The binder covered a largely hydrophobic face of a DUF424 family protein from the TACK group of archaea. Strands supplied much of this surface, bordered by a short aromatic helical stretch, loops and the chain's tail.

Target sequence: MTEEKKYIVRVISAPHYKIVNVCDEEVFGLTLEEGGLVIRISKEFYEGERVGEDELLKILKESSIINLTGERCVSLAINRGFAHKDAVKKVKSVPFLMIFKFTRW

Starting binder, 90 residues: SDRQLDLLFELITYLAEKMGDAEISKEEFQDLVQEGIDEIAEDEEDREDLKEIKKVIKEILKKLSFSQKTVKWLVLYQLRQELTVYFKNN

Predicted starting complex, target first:
Amino acid sequence: MTEEKKYIVRVISAPHYKIVNVCDEEVFGLTLEEGGLVIRISKEFYEGERVGEDELLKILKESSIINLTGERCVSLAINRGFAHKDAVKKVKSVPFLMIFKFTRW
Amino acid sequence: SDRQLDLLFELITYLAEKMGDAEISKEEFQDLVQEGIDEIAEDEEDREDLKEIKKVIKEILKKLSFSQKTVKWLVLYQLRQELTVYFKNN
């Protein structure tokens, strides 16, 4: 038995697309600032189901557009081939990643 | 609404592709939004929904970046989150 830290996942389904917001449990509620821009990993946008790694991977496979915030979920996505490391952006050492699977442009 | 969410996802994908890593003025960003609307809309119903999305984008941009004159990837990241919640709730 291993203690596994959770991810917070919010799934929003549209008729033809599934969008998911993911953050590491440990970054939930943080406020980050870069320049004059303030980003809140707020309850309003990130409140969702707490899931383990296996469930997160299933959700990522089913999703069309994915927002990820945090070292663990971003590293997982890259290591499992959902995105390339060059697409990762950071704010105060917290990584952010947007994945678009079915772009036409 | 569900239909608005589909159109929002199409628009956000368009914006992300066209911007890449660029940092553009708010005025250039609004022009890009209109270009995306013109590419995505298939009828007047689409166009009306996309106009509402554009209006909400403008309001959110005023809130997110009142001290900023430009739009970059982090602004787009935040816009997607706020717009999705807004149109899910409406």

Binder helix 1 ran from the target's Pro15–Tyr17 loop to Trp105, while helix 4 lay across Leu37, Phe45, Phe96 and Met98. All structures and outcomes here came from computational prediction, not experiment. Each mutant was compared with its parent, the best design at that point.

## Mutant 1: Positions 19, 80 and 85

Met19Gln, Arg80Gln and Val85Ile together had a positive predicted effect, and this mutant became the parent. In helix 4, Arg80 had hydrogen-bonded to the target's Asn21 and Asn67; the shorter glutamine kept the Asn67 bond and rested against Ile19. A neutral amide may suit that partly greasy site, though no mutation was tested alone. Binder Ile85 stayed on target Phe45, and binder Gln19 merely grazed Met98.

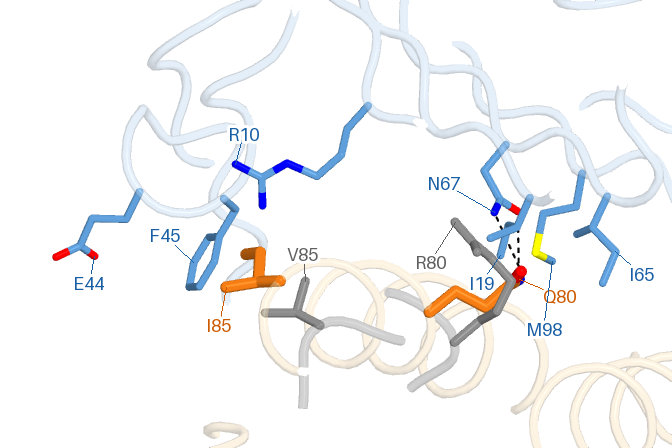
Arg80Gln and Val85Ile near target Ile19, Phe45 and Asn67, with old side chains gray, new ones orange and target residues blue. Each close-up shows one of several predicted models, with close polar atoms joined by dashes; the text goes by what most predictions agree on, which may be fewer bonds.

## Mutant 2: Positions 2, 9 and 17

Asp2Glu, Phe9Leu and Glu17His scored level with the parent, which was retained. Along helix 1, Glu2 still met the target's Pro15, and His17 settled against Thr103 and Trp105. Leu9 kept target Tyr17 and Ile19, exchanging Ala14 and Lys18 for Ile65, so this pocket apparently did not require a ring.

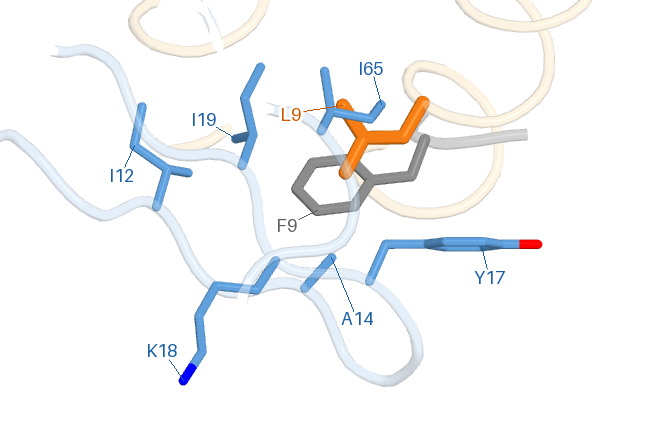
Phe9Leu among target Ala14, Tyr17, Ile19 and Ile65.

## Mutant 3: Positions 9, 12, 21 and 80

Phe9Tyr, Ile12Val, Asp21Tyr and Gln80His scored far below the parent. No reliable binding geometry emerged, leaving the cause uncertain. The mutations put a hydroxyl at hydrophobic position 9, shortened the side chain facing target Phe100, removed the acid paired with Lys89 and replaced the amide bonded to Asn67.

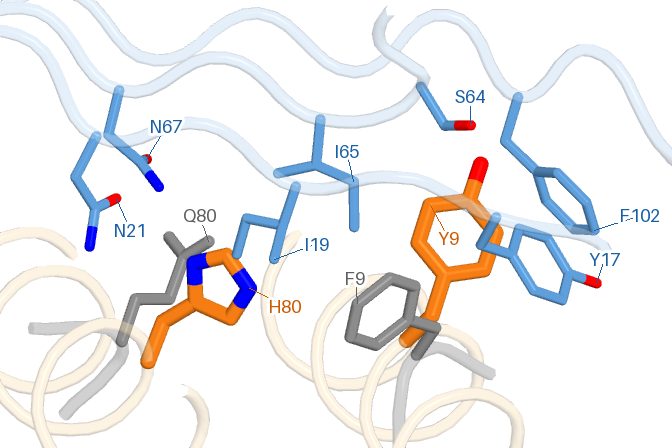
Phe9Tyr and Gln80His, laid onto the parent's pose, near target Tyr17, Ile19 and Asn67.

## Mutant 4: Positions 6, 10, 66 and 82

Asp6Glu, Glu10Leu, Phe66Lys and Glu82Lys made little predicted difference and were not kept. Glu6 preserved aspartate's hydrogen bonds to the target's His16. Leu10 gave up a hydrogen bond to target Tyr17 and a salt bridge to Arg104, gaining a backbone bond with Trp105. The lysines abandoned target Leu37 and Phe45, suggesting that these contacts were dispensable.

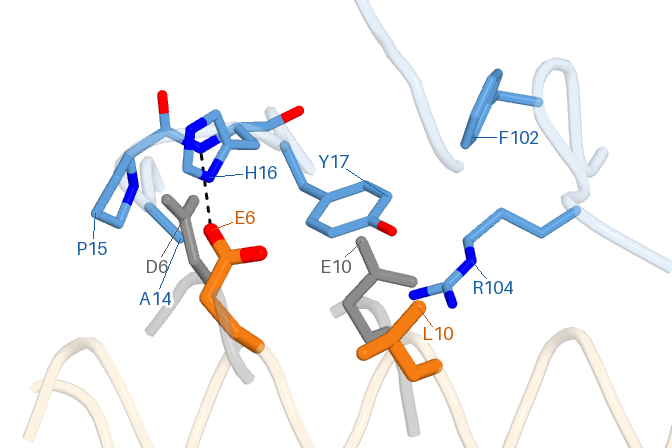
Asp6Glu and Glu10Leu beside target His16, Tyr17 and Arg104.

## Mutant 5: Position 77

Tyr77His alone was predicted to be neutral, and tyrosine stayed. Histidine lost the hydrogen bonds to the target's Tyr46 and Thr69 but still lay against Phe96 and Met98. Ring contact therefore seemed to matter more than those bonds.

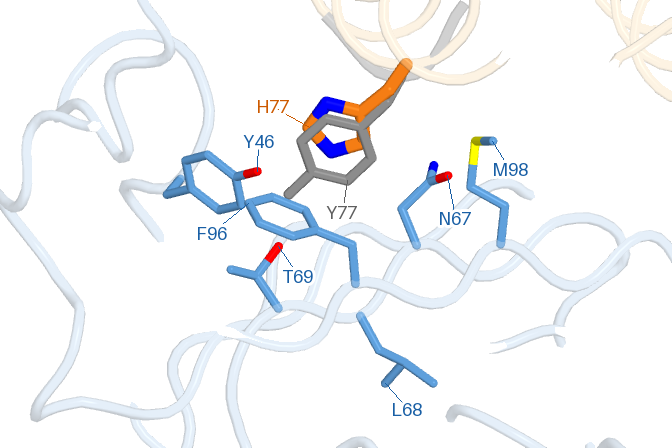
Tyr77His near target Tyr46, Thr69, Phe96 and Met98.

## Mutant 6: Positions 6, 9 and 10

The predicted effect of Asp6Lys, Phe9Leu and Glu10Phe was negative. Lys6 touched only the target's Tyr17, losing Pro15 and the His16 hydrogen bonds. Phe10 traded its predecessor's polar partners for target Phe102 and Trp105. Since Leu9 and a nonpolar residue 10 had both appeared in neutral mutants, losing the acid at position 6 was the likeliest cause.

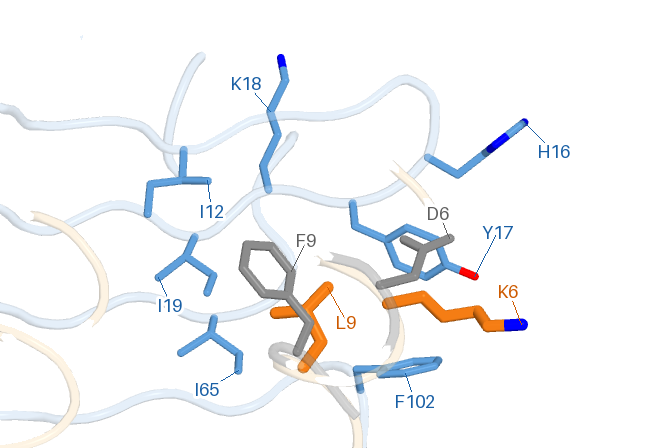
Phe9Leu and Asp6Lys near target His16, Tyr17, Ile19 and Ile65.

## Mutant 7: Positions 73, 74 and 76

Trp73Tyr, Leu74Ile and Leu76Ile, all in helix 4, were expected to hurt. Tryptophan had spanned the target's Lys89, Val91, Phe96 and Met98; tyrosine lost Val91 and Phe96, although it bonded to the Met98 backbone. Ile74 retained target Leu37 and Ile39, and Ile76 met Met98. The smaller ring may have covered too little, or the β-branched isoleucines may have suited the helix poorly.

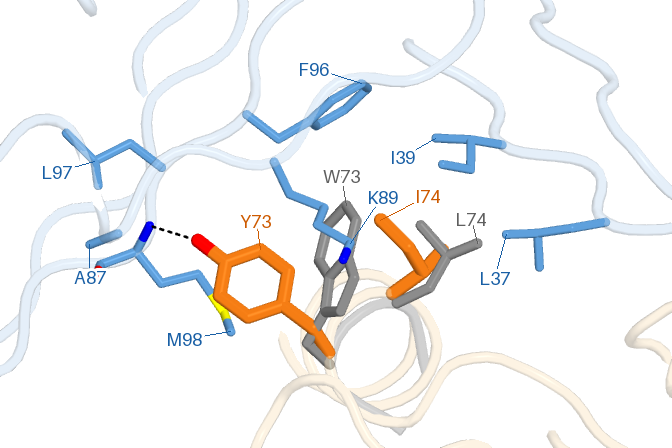
Trp73Tyr and Leu74Ile near target Leu37, Ile39, Lys89 and Phe96.

## Mutant 8: Position 76

Leu76Phe scored above the parent and was carried forward. Leucine had only brushed the target's Met98 and Phe100, whereas phenylalanine sat firmly against Met98. Aromatic rings pair well with methionine's polarizable side chain, and the larger residue probably filled spare room. Nearby, binder Leu74 also reached target Val91.

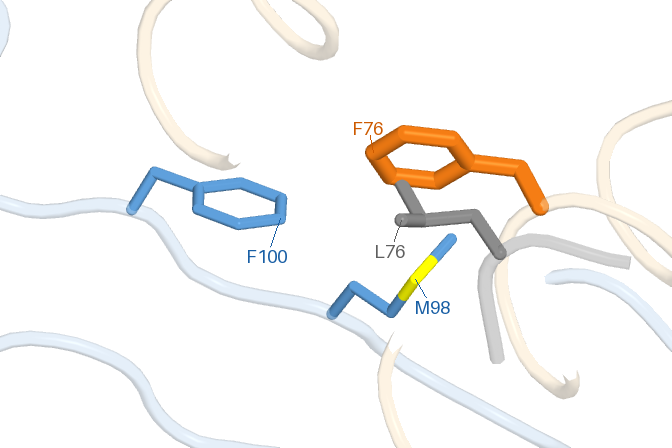
Leu76Phe beside target Met98 and Phe100.

## Mutant 9: Positions 9, 30, 84 and 85

Phe9Leu, Gln30Leu, Thr84Val and Ile85Leu were expected to help, giving a new parent. Valine, threonine's nonpolar counterpart in shape, added the target's Ile19 to an existing contact with Ile12. Leu9 kept target Tyr17, Ile19 and Ile65, while binder Leu5 took over Ala14. Leu85 remained on target Glu44 and Phe45, and residue 30 stayed outside the interface. A better hydrophobic match at 84 was plausible, but the credit belonged to the set.

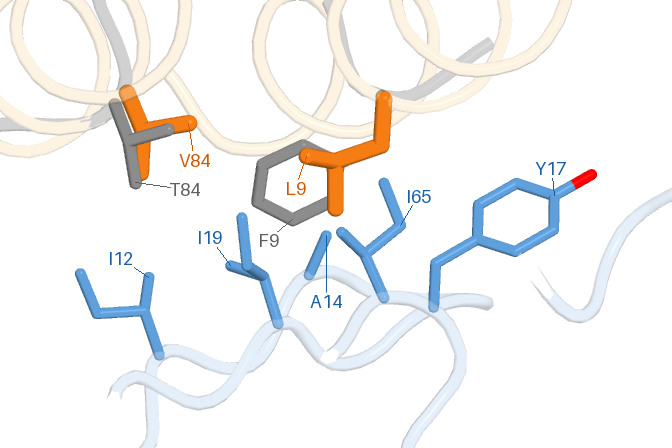
Phe9Leu and Thr84Val near target Ile12, Tyr17, Ile19 and Ile65.

## Mutant 10: Positions 5, 64, 73 and 81

Leu5Met, Leu64Tyr, Trp73Gln and Gln81Tyr had a strongly negative predicted effect. The binder could not be placed with confidence, so explanations remained tentative. Glutamine removed the large ring covering the target's Val91 and Phe96, and tyrosine at 81 replaced a compact amide that had bonded to target Asn21 beside Phe45.

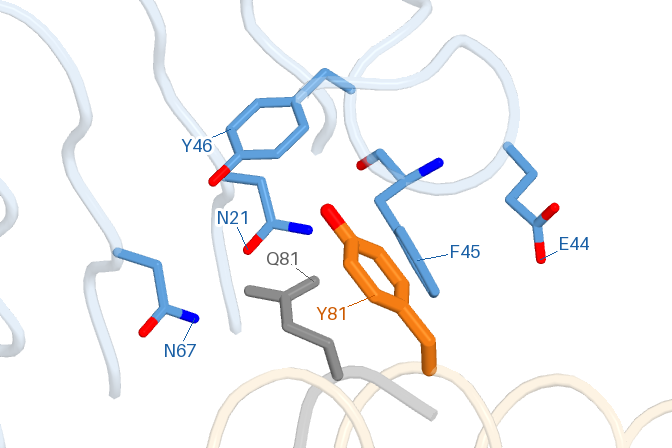
Gln81Tyr, laid onto the parent's pose, near target Asn21, Phe45 and Tyr46.

## Mutant 11: Positions 2, 6, 14 and 64

With Asp2Met, Asp6Val, Tyr14Val and Leu64Phe, the design scored below its parent. Val6 touched the target's Tyr17 and Arg104 but could not hydrogen-bond through its side chain to His16, and binder Val14 no longer reached Trp105. Met2 on target Pro15 and Phe64 on Leu37 apparently did not compensate. The result again pointed toward an acid at position 6.

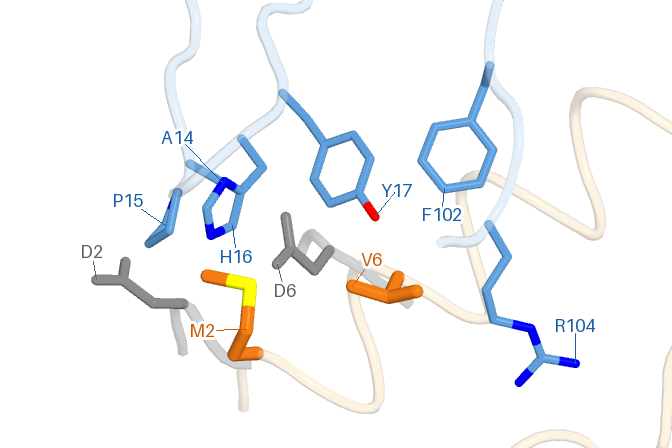
Asp6Val and Asp2Met near target Pro15, His16, Tyr17 and Arg104.

## Mutant 12: Positions 2, 17 and 67

Asp2Glu, Glu17His and Ser67Pro were expected to hurt badly. Glu2 kept the target's Pro15, His17 lay on Trp105 and bonded to its backbone, and Pro67, in a binder loop, met Gly36. These contacts did not explain the decline. Elsewhere, however, binder Asp6 lost its backbone bond to target His16 and its close fit against that loop, hinting that helix 1 had shifted.

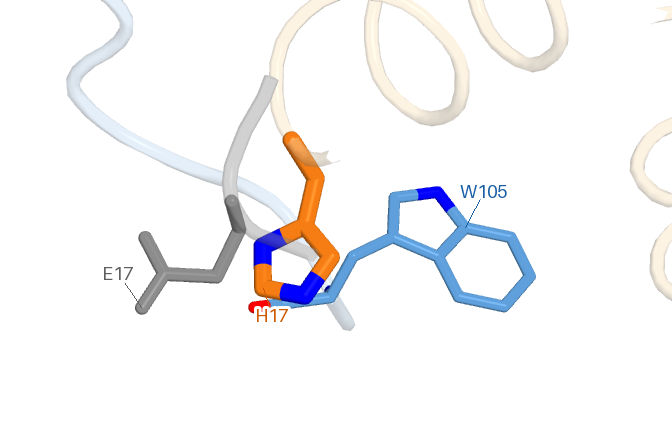
Glu17His beside target Trp105.

## Mutant 13: Position 67

Ser67Pro by itself scored on a par with the parent and was set aside. Serine had lacked a consistent partner, and proline only skimmed the target's Gly36. Since Asp2Glu and Glu17His had also been tolerated in an earlier parent, mutant 12's decline probably depended on the combination or its background.

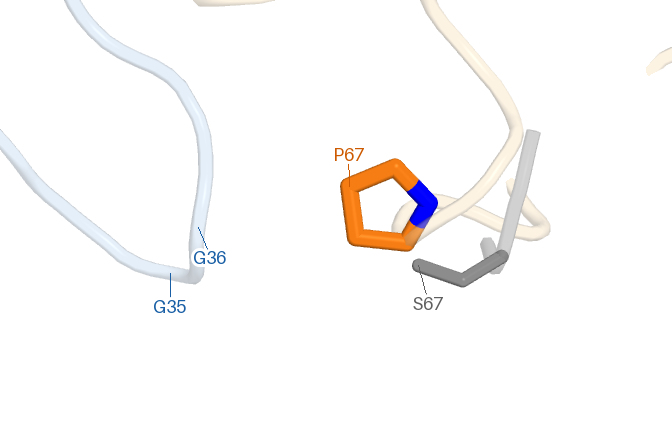
Ser67Pro beside target Gly35 and Gly36.

## Mutant 14: Positions 2, 10 and 73

For Asp2Trp, Glu10Ala and Trp73Phe, the predicted effect was negative. Trp2 made only glancing contact with the target's Ala14 and Pro15, while Ala10 forfeited the Tyr17 hydrogen bond and Arg104 salt bridge. Phe73 exchanged target Val91 for Met98, and binder Asp21 lost its pairing with Lys89. Because mutant 4 had tolerated losing Glu10, the smaller ring at 73 was a reasonable suspect.

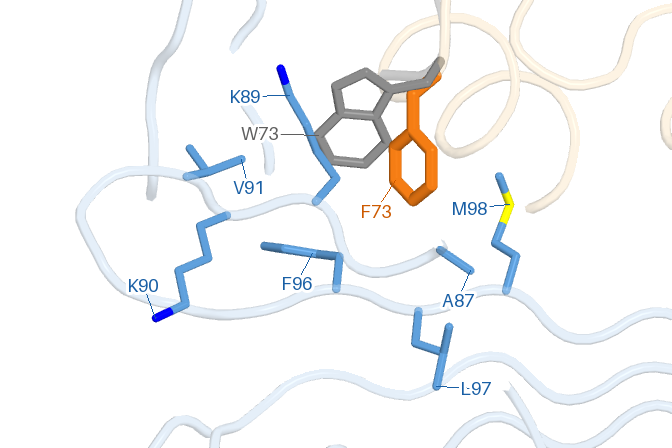
Trp73Phe among target Lys89, Val91, Phe96 and Met98.

## Mutant 15: Positions 77, 78 and 84

Tyr77Phe, Gln78Asn and Val84Tyr scored well below the parent. Phe77 kept the target's Phe96 and Met98 but lost the Tyr46 hydrogen bond, a loss histidine had tolerated. Asn78 drew back from target Ile39, and Tyr84 left Ile19 for Phe45 while retaining Ile12. Binder Glu82 and Lys88 lost their contacts too, suggesting that the bulky tyrosine had displaced the end of helix 4.

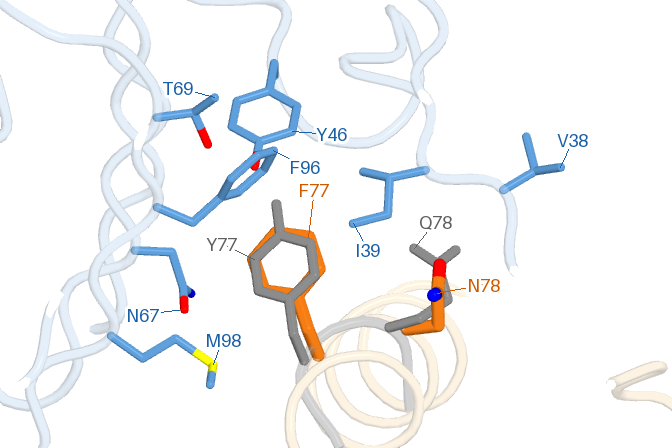
Tyr77Phe and Gln78Asn near target Ile39, Tyr46, Phe96 and Met98.

## Mutant 16: Positions 73, 75 and 84

Trp73Met, Val75Phe and Val84Leu had a large negative predicted effect. Met73, like phenylalanine, missed the target's Val91, and the salt bridge from binder Asp21 to Lys89 again disappeared. Phe75 found no lasting partner where valine had grazed target Leu37. Leu84 kept valine's partners, target Ile12 and Ile19, though it may have crowded them.

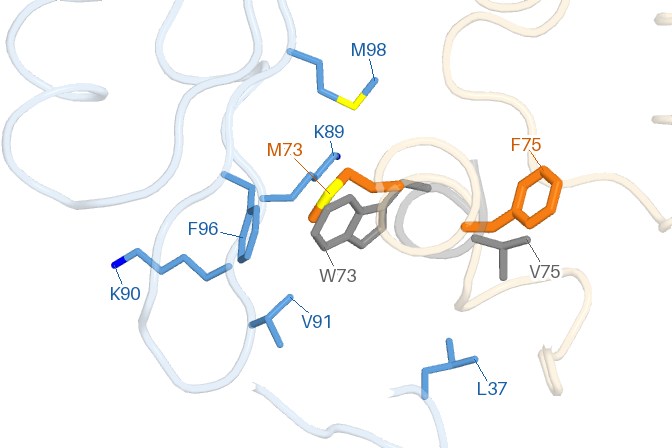
Trp73Met and Val75Phe near target Leu37, Lys89, Val91 and Phe96.

## The resulting design

Mutant 9 was the best overall, scoring far above the start with a confidently predicted interface. It carried Phe9Leu, Met19Gln, Gln30Leu, Leu76Phe, Arg80Gln, Thr84Val and Val85Leu.

Final sequence: SDRQLDLLLELITYLAEKQGDAEISKEEFLDLVQEGIDEIAEDEEDREDLKEIKKVIKEILKKLSFSQKTVKWLVFYQLQQELVLYFKNN

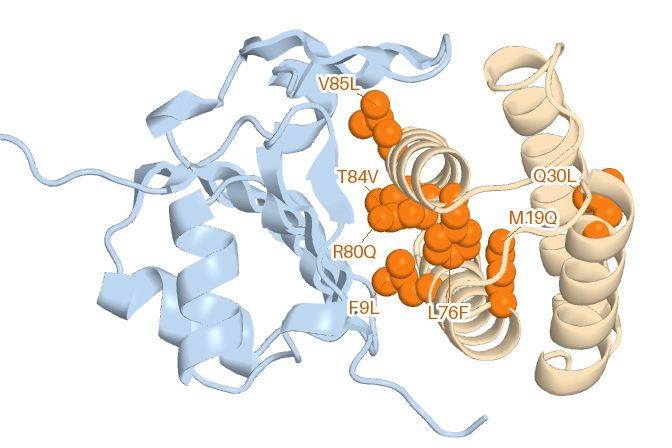
The final complex, with the target pale blue, the binder pale orange and side chains differing from the start as orange spheres.

## What the target asked of a binder

In helix 4, the predictions favored tryptophan at 73 over the target's Lys89, Val91 and Phe96, phenylalanine at 76 against Met98, and tyrosine or histidine at 77. Phe76 was the only gain isolated by a single mutation. The preferred designs also had glutamines at 80 and 81 for target Asn67 and Asn21, a compact valine at 84 against Ile12 and Ile19, and aliphatic residues at 74 and 85 for Leu37 and Phe45.

In helix 1, they favored aspartate or glutamate at 6 for the target's His16, and leucine or phenylalanine at 9 beside Tyr17 and Ile19. Binder Ile12 and Tyr14 covered target Phe100 and Trp105, and Asp21 in the following loop paired with Lys89.

The predictions argued against shrinking residue 73, removing the acid at 6 or enlarging residue 84 beyond valine, although each warning came from mutants with several changes.